Biochemist: The target is the response regulatory domain of DpiA, a transcriptional regulator from Escherichia coli O6:H1: TLLIVEDETPLAEMHAEYIRHIPGFSQILLAGNLAQARMMIERFKPGLILLDNYLPDGRGINLLHELVQAHYPGDVVFTTAASDMETVSEAVRCGVFDYLIKPIAYERLGQTLTRFR

The starting binder is a nanobody: QVQLQESGGGLVQAGGSLRLSCAASGHTVSDLSVGWFRQAPGKEREFVGAISKGRGTTSYADSVKDRFTISRDNAKNTVYLEMNNLKPEDTAVYYCAADAYYIVYATKEDMFDYWGQGTQVTVSS

Modelled complex:
């Protein structure tokens, strides 16, 4: 189960459509803000979370810290803007599976998700 | 609380068509992710297809792809399952299920909190 945390719904749906064709990604959920993401993580326990940093109700890096503190067994792929390299460094120290710089090239996304399998 | 009522089931000849309805109450249907499942006698319940909340992205099990179509009528607060070119192996009780979270793609019944009572579809040869 994959959770996409992204406030731009049409963009998240485009990512989901691409991802569904990769073997092993048949269940895809979308959260538009951090509050929804937290509730969905608790309920659905996704094995992989595609987490954007800038969301309407806060920053994705804060959710990443919460998951690390809680020893959440799922993995995170962090996405952020090219201008946000300090946040990337912080995400790497948290042990994310990978990070991607927006705008996300589908070739890069595919490489990351194929490695996750 | 979301309540779902299926209707439109019945007996149909092989090769025929049938449209099932899933009327929702207690929630706006465009804010629900809705799935269709079916259970044939002696078998486990299986995924048929789904429509996501919001923009209404649809997905289908391989066994029904190109024969079944899911649509949504927001004015009637109802989701439809249009079944064409029906086969005897489509005989089952059909259930609609819904969830308030944004489920873009799903194949598992545990993704859905709310369930209808089911409607029988019987396809004769």
């Amino acid at each position: 189960t994959l959770l996409i945390v992204e406030d731009e719904t049409p963009l998240a749906e485009m990512h989901a459509e691409y991802i569904r064709h990769i073997p092993g990604f048949s269940q895809i959920l979308l959260a538009g803000n951090l509050a929804q993401a937290r509730m969905m993580i608790e309920r659905f326990k996704p094995g992989l979370i595609l987490l954007d940093n800038y969301l309407p109700d806060g920053r994705g890096i804060n959710l990443l810290h919460e998951l690390v503190q809680a020893h959440y067994p799922g993995d995170v792929v962090f996405t952020t803007a090219a201008s946000d390299m300090e946040t990337v460094s912080e995400a790497v120290r948290c042990g994310v599976f990978d990070y991607l710089i927006k705008p996300i090239a589908y070739e890069r996304l595919g490489q990351t998700l194929t490695r996750f399998r | 609380q979301v309540q779902l009522q299926e209707s439109g089931g019945g007996l149909v000849q092989a090769g025929g068509s049938l449209r099932l309805s899933c009327a929702a109450s207690g929630h706006t249907v465009s804010d629900l992710s809705v799935g269709w499942f079916r259970q044939a006698p002696g078998k486990e319940r299986e995924f048929v297809g789904a429509i996501s909340k919001g923009r209404g992205t649809t997905s289908y099990a391989d066994s029904v792809k190109d024969r079944f179509t899911i649509s949504r009528d927001n004015a009637k607060n109802t989701v439809y399952l249009e079944m064409n070119n029906l086969k005897p192996e489509d005989t089952a009780v059909y259930y609609c299920a819904a969830d308030a979270y944004y489920i873009v793609y799903a194949t598992k019944e545990d993704m859905f909190d709310y369930w209808g009572q089911g409607t029988q579809v019987t396809v004769s040869s």

Where do they meet?

Structural biologist: Structures and binding verdicts alike are computed here, never measured. The nanobody's CDR3 runs along the target's Gln27 to Leu30 strand, between helices carrying Glu13 and Arg43, with CDR2 alongside. Numbering is sequential along each chain: the residues we name up to 44 are the target's, and those from 55 up are the binder's. Each variant is compared with the parent, the best design so far.

Biochemist: Take lysine in place of Arg55, alanine in place of Val104 and arginine in place of Tyr105. In CDR2, Arg55 salt-bridges Glu13. In CDR3, positions 104 and 105 make backbone bonds to Ile28, while Tyr105 lies against Ala16, Glu17 and Arg20 and hydrogen-bonds Glu17.

Structural biologist: That is a predicted loss. The backbone pairing survives, but the salt bridge and Glu17 bond go. Arg105 also sits near Arg20, where like charges probably repel.

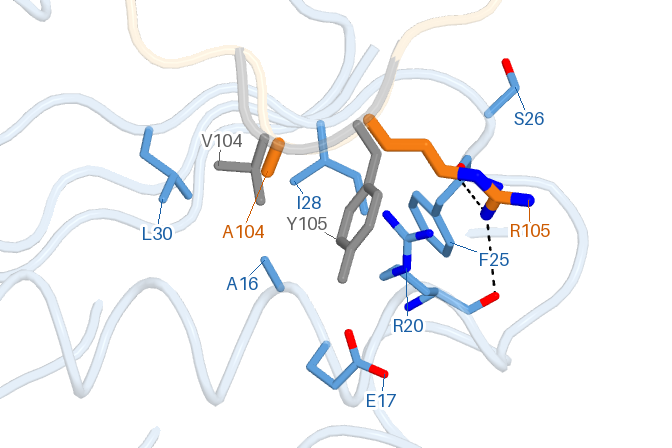
Arg105 and Ala104 near Arg20 and Ile28, with old side chains gray, new ones orange and target residues blue. These views use one predicted model apiece and draw its polar contacts as dashes; a bond that most other predictions lack is treated as absent in the text.

Biochemist: What about threonine in place of Arg55 and glycine in place of Asp99, which salt-bridge Glu13 and Arg43 respectively?

Structural biologist: The pair is expected to hurt. Thr55 hydrogen-bonds Glu13, but Gly99 makes no lasting contact. Giving up both charge pairs may be the cost.

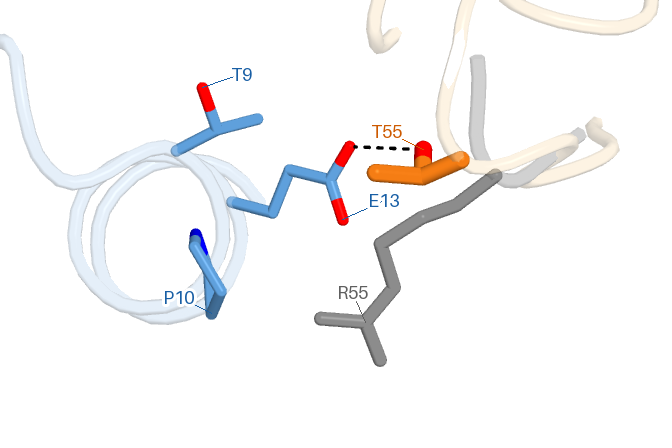
Threonine in place of Arg55, near Pro10 and Glu13.

Biochemist: Consider lysine in place of Thr57, arginine in place of Tyr102 and tryptophan in place of Tyr105. Thr57 grazes Glu13, and Tyr105 bonds Glu17. Tyr102 rests on Thr9 and Leu30, hydrogen-bonds Glu13 and pairs with Leu30's backbone.

Structural biologist: Binding is far less likely, by the model. No reliable pose emerges, so contacts cannot explain it, though replacing two well-connected tyrosines is a plausible cause.

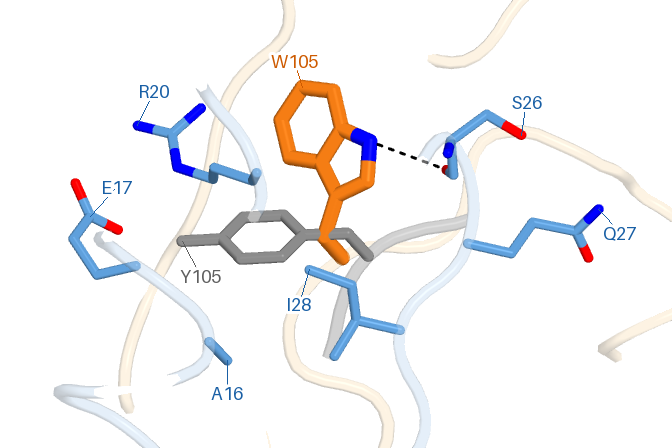
Tryptophan in place of Tyr105, near Glu17 and Arg20.

Biochemist: And glutamate in place of Tyr102, histidine in place of Ile103 and glutamine in place of Lys108? The old residues touch Glu13, Leu29 and Gln27, in that order.

Structural biologist: The calculation strongly disfavors them and finds no dependable arrangement. Perhaps Glu102 repels Glu13, or histidine is too polar for Leu29.

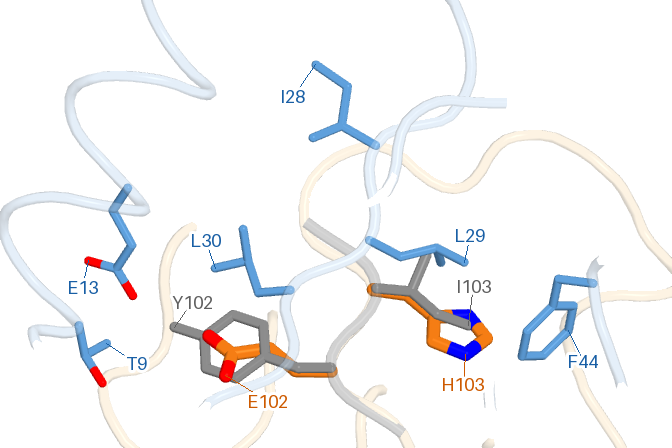
Glu102 and His103 near Glu13, Leu29 and Leu30.

Biochemist: Try phenylalanine in place of Tyr101 and glycine in place of Lys108. Tyr101 nestles against Met39, Met40, Arg43 and Phe44. Lys108 leans on Gln27 and bonds it through the backbone.

Structural biologist: The prediction is essentially unchanged, so the parent stays. Phe101 keeps the same neighbors and Gly108 the backbone bond, suggesting that the hydroxyl and the lysine side chain are dispensable.

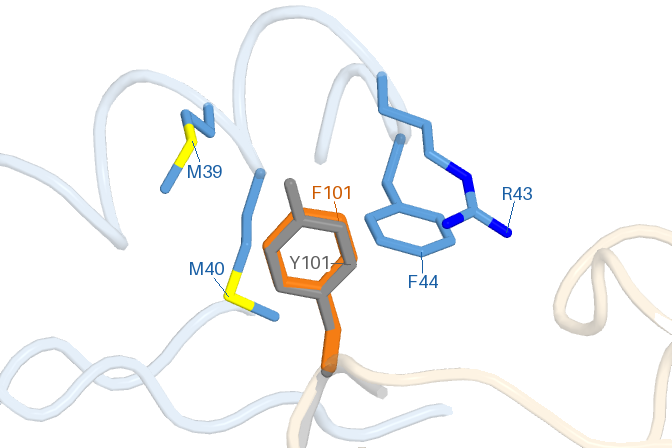
Phenylalanine in place of Tyr101, beside Met39, Met40 and Phe44.

Biochemist: Suppose we put tyrosine in place of Arg55, asparagine in place of Thr57 and tyrosine in place of Ile103. The first two old residues meet Glu13, the third Leu29.

Structural biologist: That brings a large predicted loss. The binder's placement becomes uncertain, leaving no contacts to show which swap is responsible.

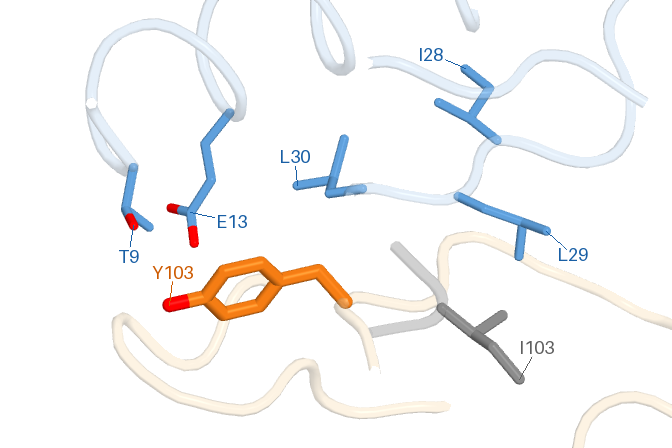
Tyrosine in place of Ile103, near Ile28 and Leu29.

Biochemist: How about valine in place of Ile103, asparagine in place of Asp110 and valine in place of Phe112? Ile103 covers Leu29, and the others brush Arg43.

Structural biologist: These are expected to hurt badly, and no trustworthy pose remains. Valine may cover Leu29 less well, or the other swaps may unsettle the loop.

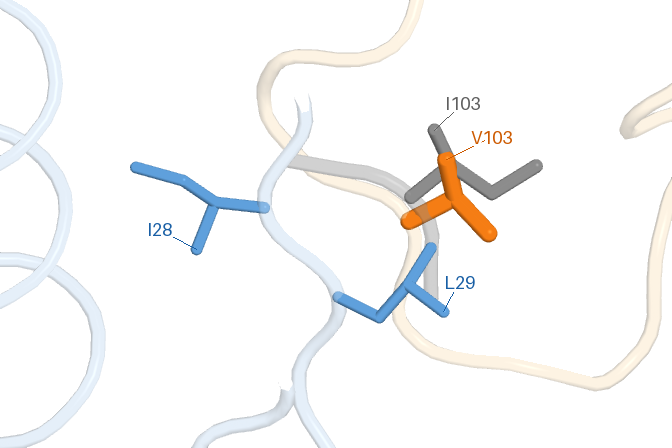
Valine in place of Ile103, near Ile28 and Leu29.

Biochemist: Next is glycine in place of Tyr101, which sits on the methionine patch, with tryptophan in place of Tyr102, which bonds Glu13.

Structural biologist: By the model, this variant is less likely to bind. Gly101 only skims Met40, and Trp102 keeps Thr9 and Leu30 but loses Glu13. Both the uncovered hydrophobic surface and the missing bond could matter.

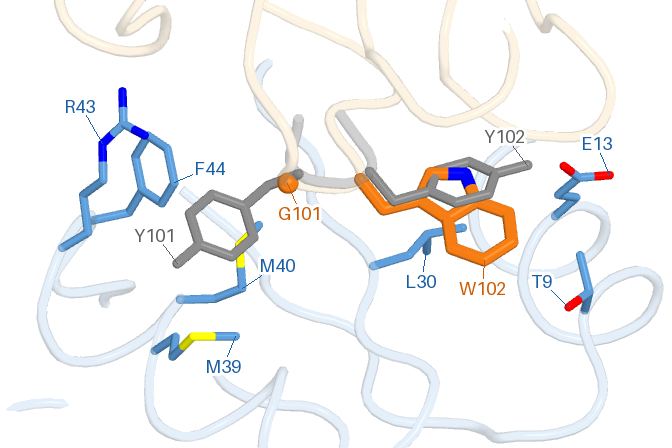
Gly101 and Trp102 near Glu13, Leu30, Met40 and Phe44.

Biochemist: What of phenylalanine in place of Tyr101, leucine in place of Tyr105 and isoleucine in place of Lys108? The originals meet the methionines, Glu17 and Gln27 respectively.

Structural biologist: The predicted loss is severe, with no credible pose. Phe101 is tolerated in the Gly108 variant, so suspicion falls on Leu105 or Ile108.

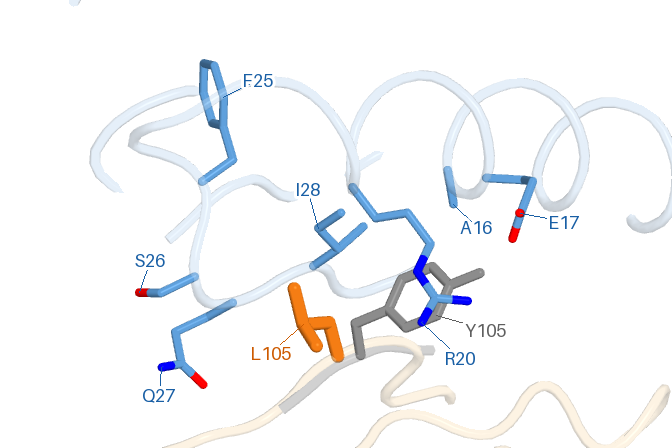
Leucine in place of Tyr105, near Ala16, Glu17 and Arg20.

Biochemist: Take phenylalanine in place of Tyr105, glycine in place of Ala106 and valine in place of Thr107. Tyr105 bonds Glu17, while the others lightly touch Ser26 and Gln27.

Structural biologist: This is disfavored by the calculation. Phe105 packs much as tyrosine does but cannot bond Glu17. Gly106 gains a backbone bond to Ser26, while Val107 makes no stable contact. The missing hydroxyls may contribute.

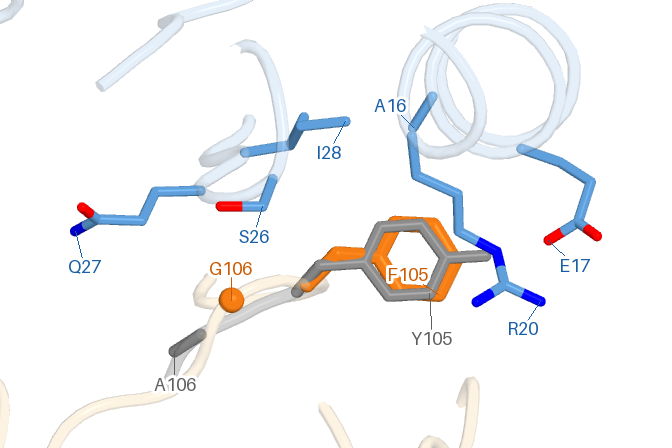
Phe105 and Gly106 near Glu17, Arg20 and Ser26.

Biochemist: And phenylalanine in place of Tyr101, on the methionine patch, with glutamine in place of Asp113, which salt-bridges Arg43?

Structural biologist: That is a predicted gain, and it becomes the parent. Phe101 keeps its packing, while Gln113 hardly reaches Arg43. The contacts don't explain the improvement, though Asp99 remains to pair with the arginine.

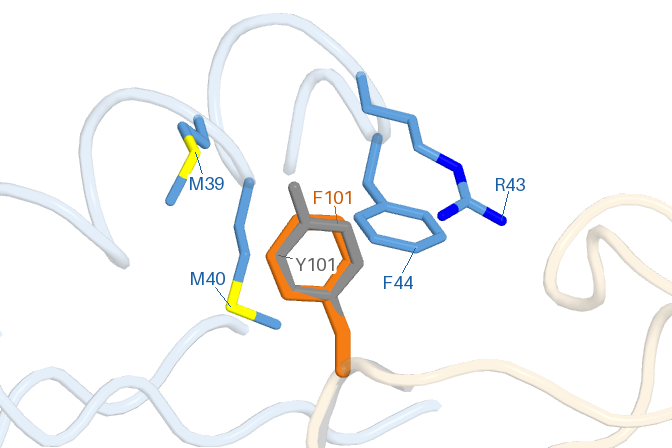
Phenylalanine in place of Tyr101, beside Met40, Arg43 and Phe44.

Biochemist: Consider serine in place of Tyr105, proline in place of Thr107 and tyrosine in place of Phe112. In this parent, Tyr105 bonds Glu17, Thr107 bonds Gln27 and Phe112 grazes Arg43.

Structural biologist: The model makes binding much less likely. Ser105 stays with the strand but gives up Ala16, Glu17 and Arg20, and Pro107 loses the Gln27 bond. Serine is probably too short to reach the helix.

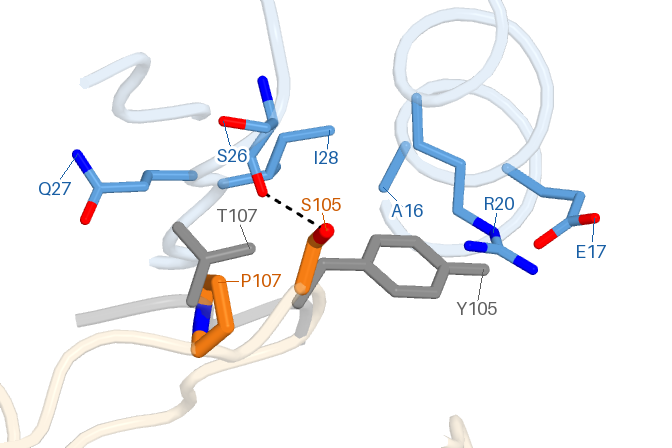
Ser105 and Pro107 near Glu17, Ser26 and Gln27.

Biochemist: What about tyrosine in place of Arg55 and tryptophan in place of Tyr102? Both old side chains bond to Glu13.

Structural biologist: They are expected to hurt. Tyr55 spreads over Thr9, Pro10 and Glu13, and Trp102 retains Thr9 and Leu30. Neither bonds the carboxylate, which packing apparently cannot make up for.

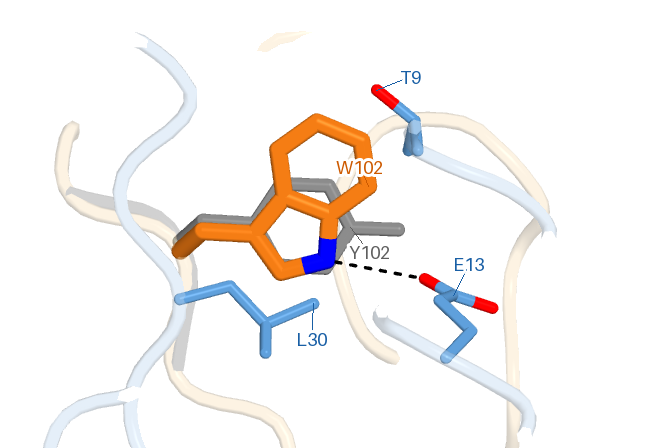
Tryptophan in place of Tyr102, near Thr9, Glu13 and Leu30.

Biochemist: Pair tryptophan in place of Tyr102, the Glu13 partner, with threonine in place of Ile103, which rests on Leu29.

Structural biologist: The calculation disfavors that heavily. Trp102 again misses Glu13, and Thr103 still touches Leu29. The steeper drop than in the other Trp102 variants hints that a small polar residue suits Leu29 poorly.

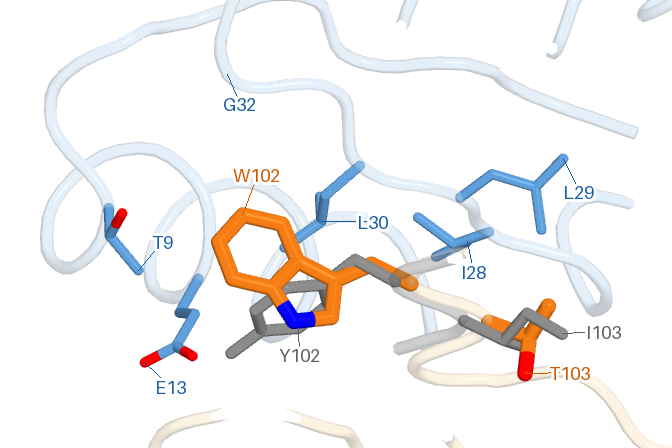
Trp102 and Thr103 near Glu13, Leu29 and Leu30.

Biochemist: Try serine in place of Asp99, leucine in place of Val104 and aspartate in place of Gln113. Asp99 salt-bridges Arg43, Gln113 skims it, and Val104 pairs with Ile28's backbone.

Structural biologist: Together they are expected to help, and all three carry forward. Leu104 keeps the pairing and adds packing against Glu13, Ile28 and Leu30, plausibly filling space between helix and strand. Ser99 has no steady contact, while Asp113 takes over the salt bridge, so one may be enough for Arg43.

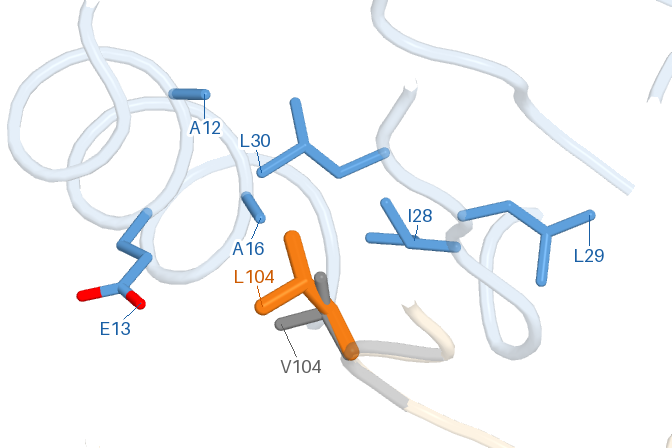
Leucine in place of Val104, beside Glu13, Ile28 and Leu30.

Biochemist: And leucine in place of Ile103, glutamate in place of Lys108 and tyrosine in place of Phe112? The originals touch Leu29, Gln27 and, faintly, Arg43.

Structural biologist: This variant is more likely to bind, by the model, and becomes the parent. Leu103 reaches Phe44 as well as Leu29, and Phe101 picks up Met39. Glu108 rests on Gln27 without the backbone bond, and Tyr112 stays peripheral. Fuller hydrophobic packing may explain it, though no swap is isolated.

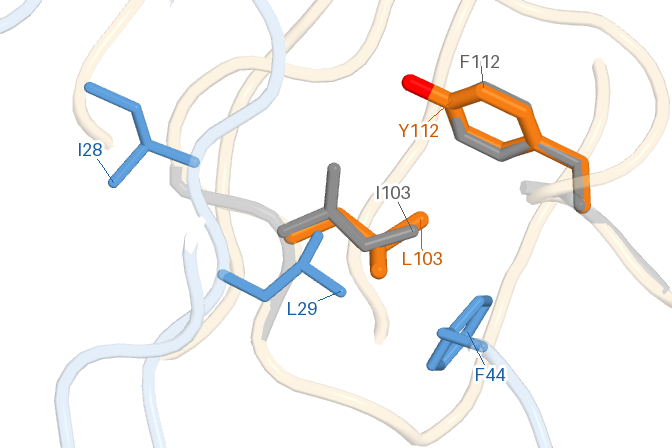
Leu103 and Tyr112, with the target's Leu29 and Phe44.

Biochemist: Consider phenylalanine in place of Leu103, glutamine in place of Leu104 and phenylalanine in place of Tyr112. Leu103 meets Leu29 and Phe44; Leu104 meets Glu13, Ala16 and Leu30; Tyr112 brushes Arg43.

Structural biologist: A large predicted loss follows. Phe103 keeps both neighbors, Gln104 packs against Ala16 alone, and Phe112 makes no regular contact. Glutamine may be too polar there, or the ring at 103 too bulky.

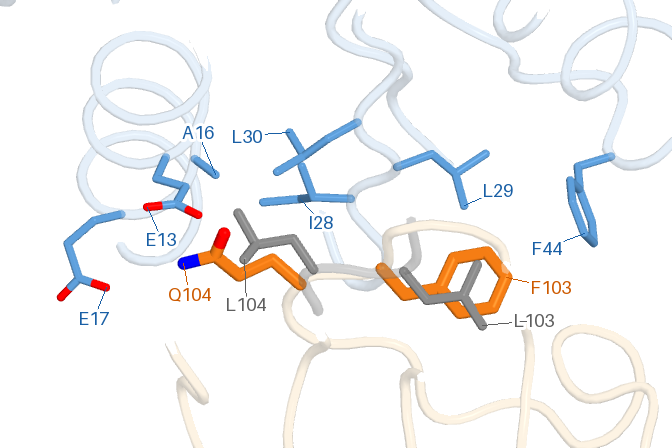
Phe103 and Gln104 near Ala16, Leu29, Leu30 and Phe44.

Biochemist: What about leucine in place of Phe101, which covers Met39, Met40 and Phe44, and threonine in place of Leu103, which spans Leu29 and Phe44?

Structural biologist: Those are strongly disfavored by the calculation. Leu101 keeps its neighbors, but Thr103 loses Phe44. Both smaller side chains probably cover this hydrophobic surface less completely.

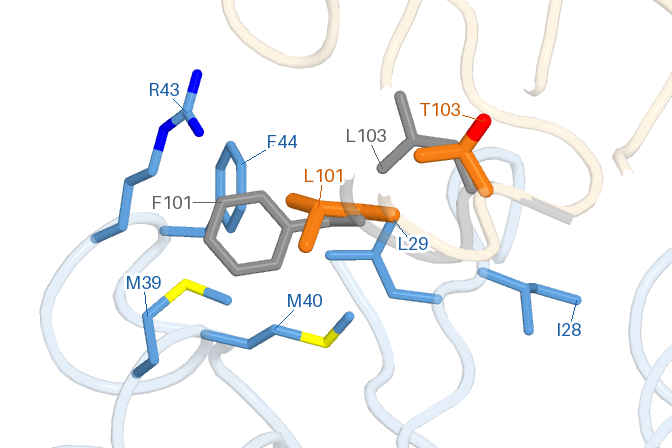
Leu101 and Thr103 near Leu29, Met40 and Phe44.

Biochemist: Which design comes out best?

Structural biologist: The parent with Ser99, Phe101, Leu103, Leu104, Glu108 and Tyr112. Its interface is confidently modelled, and it is a large predicted gain over the start: QVQLQESGGGLVQAGGSLRLSCAASGHTVSDLSVGWFRQAPGKEREFVGAISKGRGTTSYADSVKDRFTISRDNAKNTVYLEMNNLKPEDTAVYYCAASAFYLLYATEEDMYDYWGQGTQVTVSS

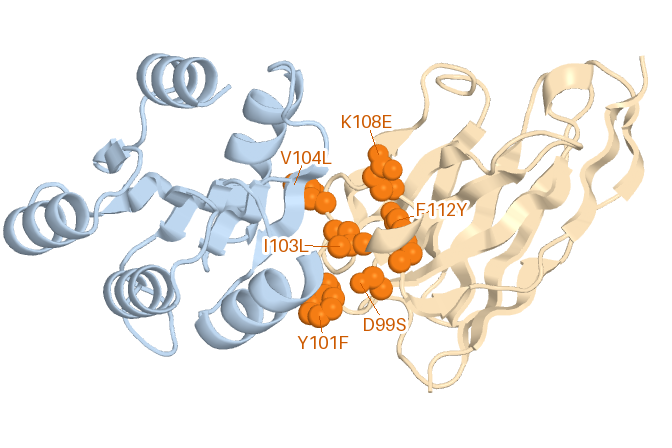
The final complex, with the target pale blue, the binder pale orange and side chains that differ from the start as orange spheres.

Biochemist: So what does this target want?

Structural biologist: The predictions favor a CDR3 whose backbone pairs with Ile28 and Leu30, flanked by hydrophobic side chains: an aromatic ring at 101 for the methionines and Phe44, leucine at 103 for Leu29 and Phe44, and leucine at 104 for Ala16 and Leu30. They also favor polar partners around that core: Arg55 and Tyr102 for Glu13, Tyr105 for Glu17, Thr107 for Gln27 and an aspartate for Arg43. Position 108 looks more forgiving. Since the swaps come in groups, each preference is an inference, but the calculations argue against replacing those two tyrosines, leaving Glu13 unpaired, placing positive charge beside Arg20, shrinking 101, or putting polar residues at 103 and 104.